Designing a minibinder against an SMI1/KNR4 family protein

The target was an SMI1/KNR4 family protein from Actinomycetota, possibly a single domain of it. Its site combined a helix bearing aromatic side chains with nearby strands, loops and an acidic C-terminal tail. The structures and binding effects described here all came from prediction, so they were plausible estimates and never measurements.

The target sequence was: MRDVVTLAAEALADAGAWLEPGLSGAELSAVQAKWGIVFCADHAALLSIGVPVGDGWLDWRHDPDEKVRERLRAPVDGLLFDVTHNEFWPASWGERPADGEAATERAATVLAGWPRLLPLFGHRYLPAGPYPTPSPVLSVVQSDVIWYGSDLLEWVQREFLGVPLPGHTARPDIANWSWLADGYDDYDL

The 65-residue starting binder was: MAKVIVTVEYKGREAEVEFKLKNSLLSSKTVWRKGRKAARRELFKEFGLDVPDFAIYIKSIEVER

The binder's Met1, Lys20 and Lys22 gathered around the target's Phe81, while its first helix ran from the target's Val141 toward Tyr187. Each design was compared with the parent sequence, meaning the best one up to that point.

The first mutation was K20Q, in the binder's second strand. Lys20 had lain against the target's Phe81, His85 and Asn86, with backbone hydrogen bonds to Asn86 and Gln142. The design was a poorer predicted binder and was dropped. It could not be placed on the target reliably. Glutamine has the same backbone, so the loss presumably involved lysine's long side chain or its charge.

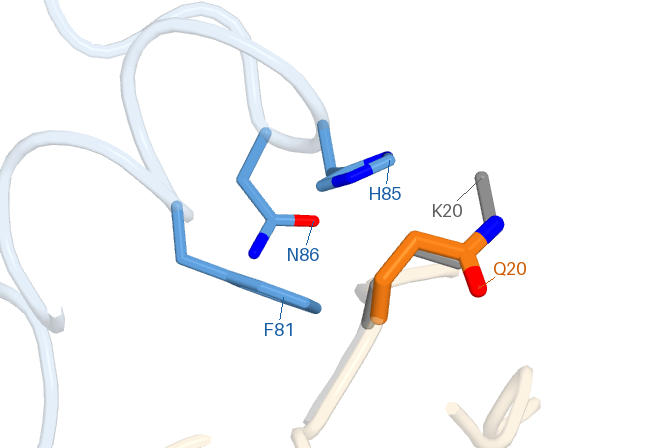
K20Q is shown near the target's Phe81, His85 and Asn86, with the old side chain gray, the new one orange and target residues blue. These views use one predicted model apiece and draw its polar contacts as dashes; some don't hold up in repeat predictions, and the text doesn't count them.

K22L changed a nearby loop, where the lysine had rested on the target's Phe81 and made a backbone hydrogen bond to Gln142. Predicted affinity increased, and this became the parent sequence. Leucine kept both interactions and also packed against Gln142, although the binder's Arg41 lost a hydrogen bond. A nonpolar side chain probably suited the aromatic surface better.

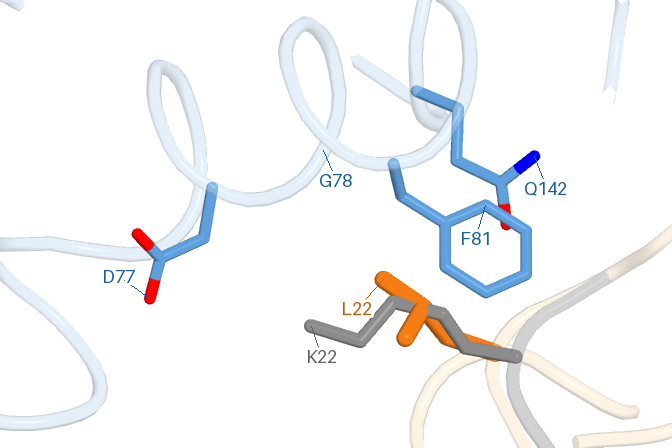
K22L is shown with the target's Asp77, Gly78, Phe81 and Gln142.

In the binder's first helix, R41H replaced an arginine that touched the target's Tyr187 and Leu189. Predicted affinity was essentially unchanged, and the arginine stayed. Histidine reached Tyr187 but not Leu189, suggesting that the latter contact mattered little here.

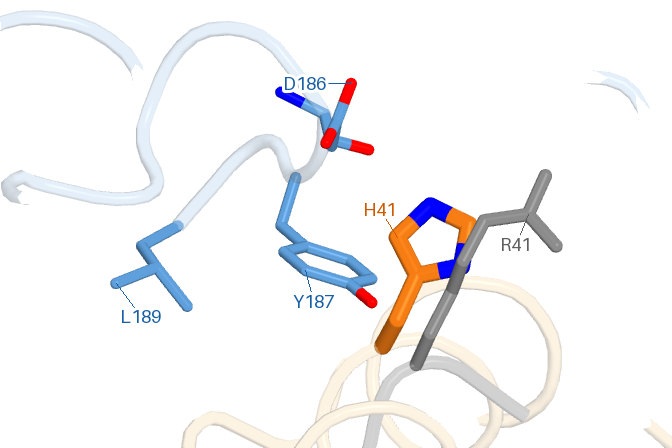
R41H is shown beside the target's Asp186, Tyr187 and Leu189.

R33E reversed a charge in the same helix, where Arg33 had packed against the target's Asp144 and Ile146. The design was about level by the score and was not kept. Glutamate only grazed the target's Arg124, Asp144 and Tyr148. Meanwhile the binder's Lys29 paired with the target's Glu159, and its Lys34 and Lys37 met Asp144, so gains and losses may have cancelled.

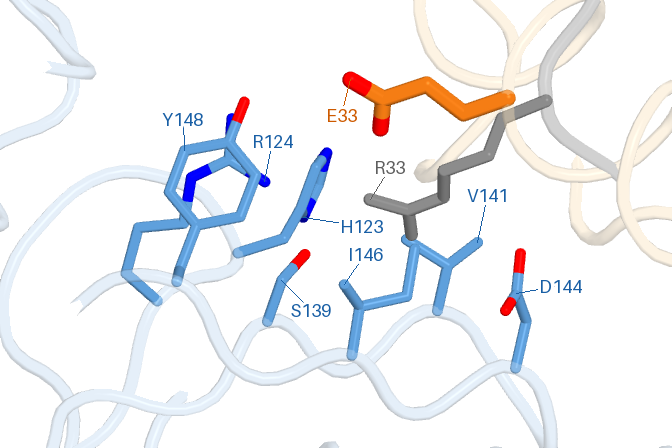
R33E is shown among target residues including Arg124, Asp144, Ile146 and Tyr148.

R33Q put a neutral amide in place of that same arginine, next to the target's Asp144 and Ile146. This was a better predicted binder and became the parent sequence. Glutamine hydrogen-bonded to the side chains and backbones of the target's Ser139 and Asp144, and packed against Val141, Asp144 and Ile146. The binder's Lys29 again paired with Glu159. Since glutamate had also removed the positive charge without benefit, the likely advantage was an amide able to both donate and accept hydrogen bonds.

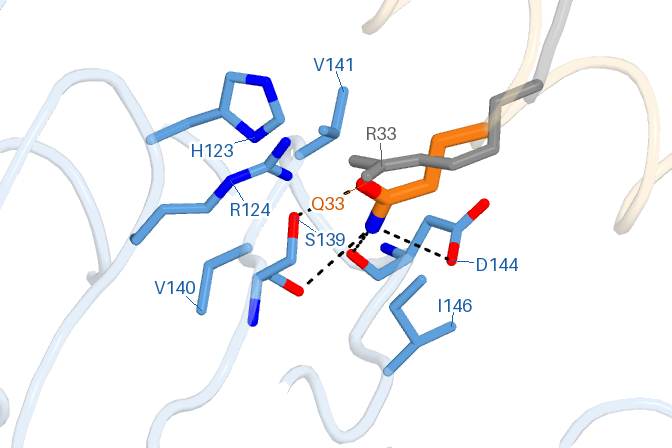
R33Q is shown among target residues including Ser139, Val141, Asp144 and Ile146.

L21V shortened a second-strand residue that only brushed the target's Phe81, Val141 and Gln142. The design was inferior by the score and was set aside. Valine still skimmed Phe81 and Gln142, and the binder's Lys37 gained a salt bridge to Asp144. These contacts did not explain the decline.

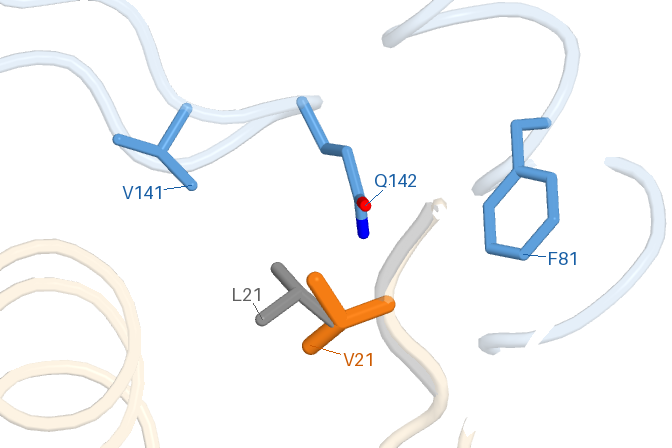
L21V is shown near the target's Phe81, Val141 and Gln142.

R40F replaced a helix arginine that, in this parent, was only just in reach of the target's Tyr187. Predicted affinity decreased, so Arg40 remained. Phenylalanine found no lasting contact, though the binder's Lys37 now touched the target's Tyr184. Losing a positive charge near the acidic tail may have been the cost.

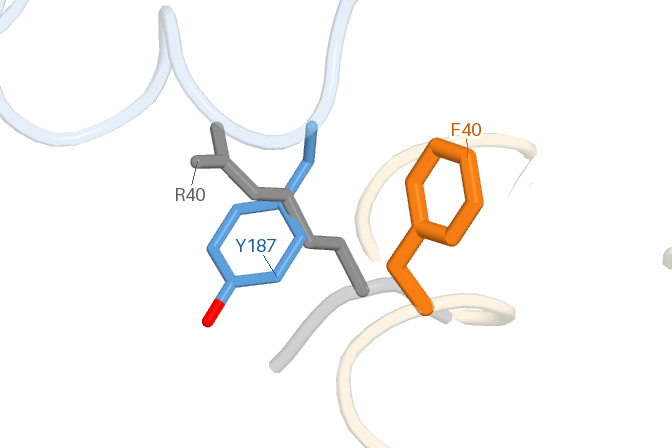
R40F is shown with the target's Tyr187.

M1Y+L21N+R41Q altered three places together. Met1 had packed on the target's Phe81 and His85, Leu21 had lightly touched Phe81, Val141 and Gln142, and Arg41 by now had a salt bridge to Asp186. The result was a much poorer predicted binder and was discarded. No dependable binding arrangement emerged, and the blame could not be assigned to any one mutation.

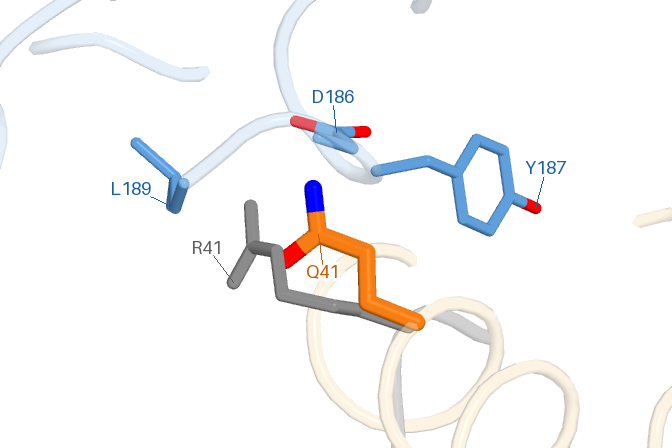
R41Q is shown near the target's Asp186, Tyr187 and Leu189, with the variant laid onto the earlier design's pose.

F19L removed an aromatic ring from the second strand, where Phe19 had made only glancing contact with the target's Asn86. Predicted affinity decreased sharply, and the parent stood. Leucine had no consistent target contact. The binder's Lys20 gained a hydrogen bond to the backbone of His85, while its Leu22 stopped packing on Gln142. Perhaps the ring had supported the strand carrying those residues.

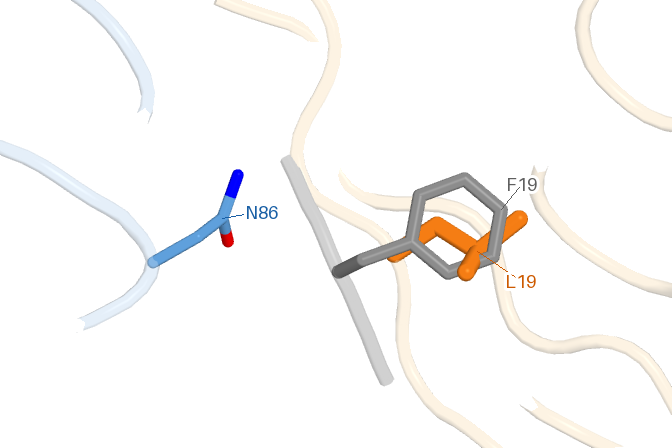
F19L is shown with the target's Asn86.

K34R kept the charge of a helix lysine that formed a salt bridge with the target's Asp82, packed on Val141 and Asp144, and made a backbone hydrogen bond to Asp144. The design proved inferior by the score and was not retained. Arginine preserved the bridge and backbone bond and added a hydrogen bond to Ser143, but lost the packing. Its broader tip apparently fitted less well.

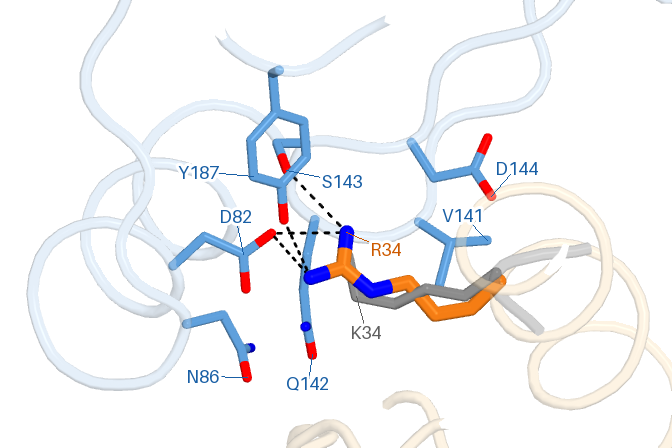
K34R is shown among target residues including Asp82, Val141, Ser143 and Asp144.

L21T introduced a small polar residue where leucine had grazed the target's Phe81, Val141 and Gln142. It gave a far poorer predicted binder, with no trustworthy placement on the target, and was dropped. Taken with the milder loss for the similarly shaped valine, this suggested that both size and nonpolar character mattered, possibly for the binder's own fold.

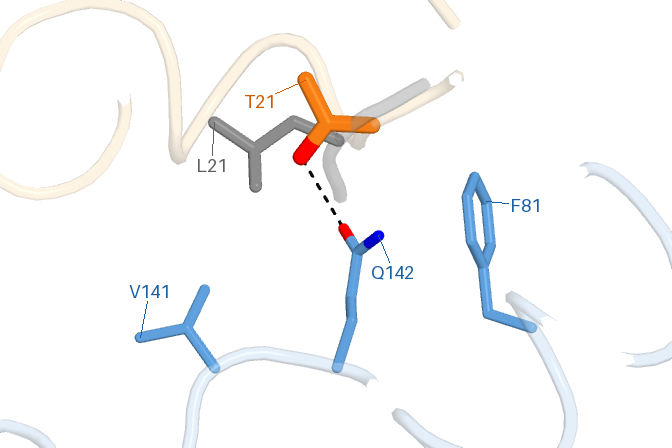
L21T is shown near the target's Phe81, Val141 and Gln142.

L21V+T30I+I56E combined strand, helix and loop mutations. Leu21 had those same faint contacts, Thr30 had packed on the target's His123 and Val141, and Ile56 had no steady contact. Predicted affinity increased greatly, and all three entered the parent sequence. The binder shifted on the target. Ile30 packed on Val141 and Leu189, Val21 remained marginal, and Glu56 made no regular contact. The binder's Leu25 regained a contact with His123, its Lys29 swapped Glu159 for Asp188 as a salt-bridge partner, and its Gln33 let go of Ser139. Isoleucine between two nonpolar target residues was an appealing explanation, but neither T30I nor I56E was tested alone. L21V by itself had been unfavorable, so its presence here did not show that it helped.

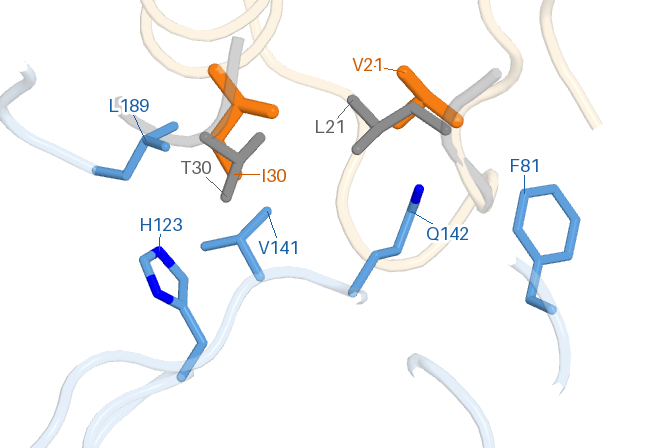
T30I and L21V are shown with the target's Phe81, His123, Val141, Gln142 and Leu189.

L22T returned to the loop leucine, which packed on the target's Phe81 and Gln142 and made a backbone hydrogen bond to the latter. The design was markedly inferior by the score, and leucine stayed. Threonine kept the Phe81 contact and the hydrogen bond but lost the packing on Gln142, and a salt bridge from the binder's Arg40 to Asp186 disappeared. It was probably too short and polar to cover this surface.

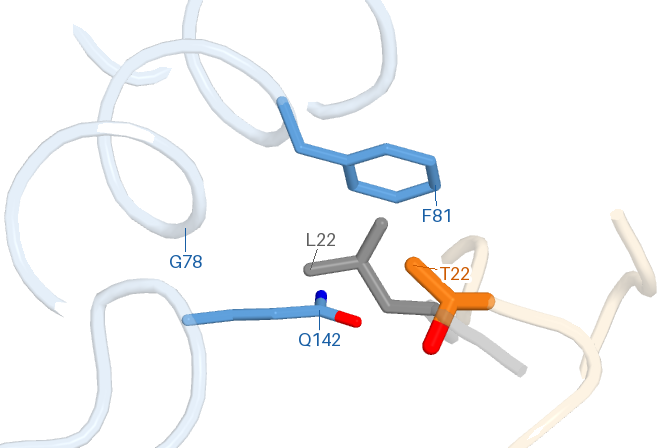
L22T is shown beside the target's Gly78, Phe81 and Gln142.

L22M placed a longer, flexible side chain where leucine met the target's Phe81 and Gln142. The two were comparable predicted binders, so the parent was unchanged. Methionine kept all of leucine's contacts and also reached Asp77. This fitted the idea that nonpolar coverage of Phe81 and Gln142 mattered, while extra reach added little.

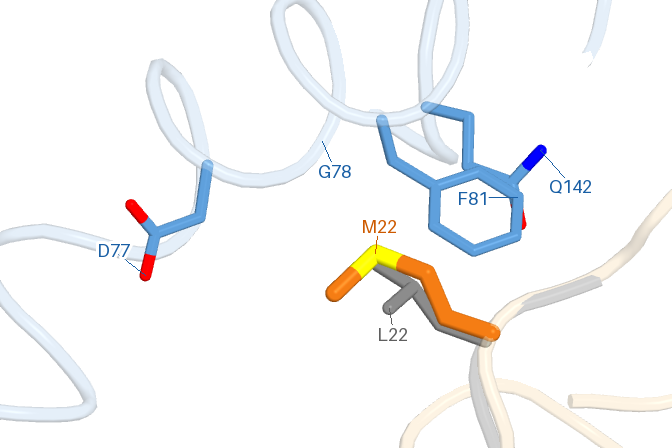
L22M is shown with the target's Asp77, Gly78, Phe81 and Gln142.

F19Q put a polar side chain in place of the phenylalanine at the fringe of the target's Asn86. Predicted affinity decreased steeply, and the mutation was rejected. Glutamine also just brushed Asn86. The binder's Lys34 lost its packing on Val141 and Leu189, despite new bonds from Lys20 to the His85 backbone and from Arg41 to Asp144. As with leucine here, the damage seemed indirect, pointing to a structural role for the ring.

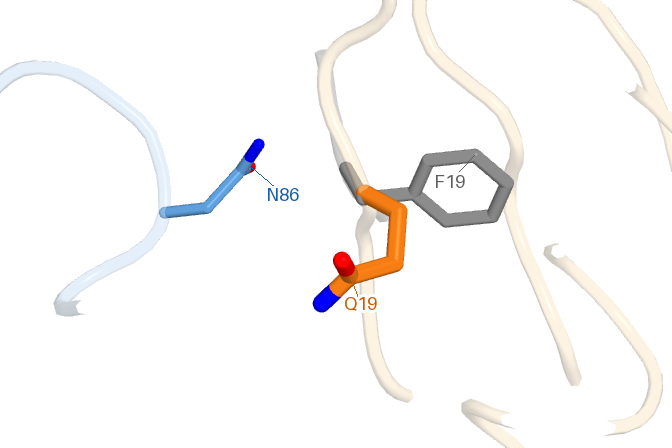
F19Q is shown with the target's Asn86.

The best design overall was therefore L21V+K22L+T30I+R33Q+I56E, a far better predicted binder than the start, with a confidently modelled interface.

Its sequence was: MAKVIVTVEYKGREAEVEFKVLNSLLSSKIVWQKGRKAARRELFKEFGLDVPDFAEYIKSIEVER

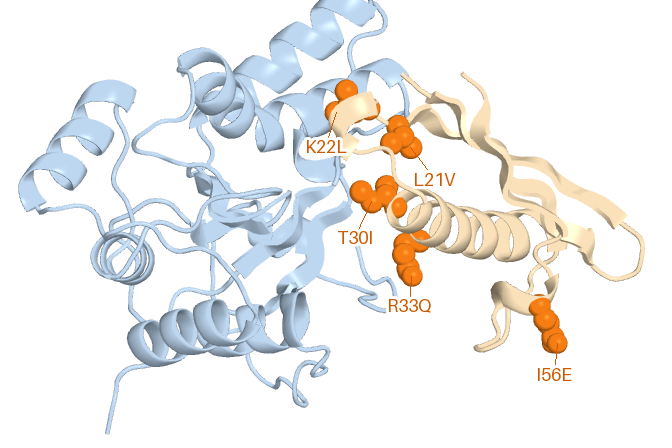
The final complex is shown with the target pale blue, the binder pale orange and the side chains that differ from the start as orange spheres.

The predictions favored a binder that covered two nonpolar patches and offered positive charges to the acidic residues nearby. Around the target's Phe81, His85 and Gln142, that meant lysine at binder position 20 and leucine or methionine at 22, both making backbone hydrogen bonds, with Met1 alongside. Around the target's His123, Val141 and Leu189, the best design used Leu25 and Ile30, though their individual contributions were untested. Neutral glutamine was preferred at 33, where it ended up against the target's Tyr187 and Leu189 and bonded to the backbone of Asp188. The binder's Lys29 paired with Asp188, Lys34 and Lys37 with Asp144, and Arg40 with Asp186.

The predictions disfavored glutamine at binder position 20, threonine at 21 or 22, arginine at 34 and phenylalanine at 40. They also argued against replacing Phe19, which hardly touched the target yet tolerated neither substitute tried.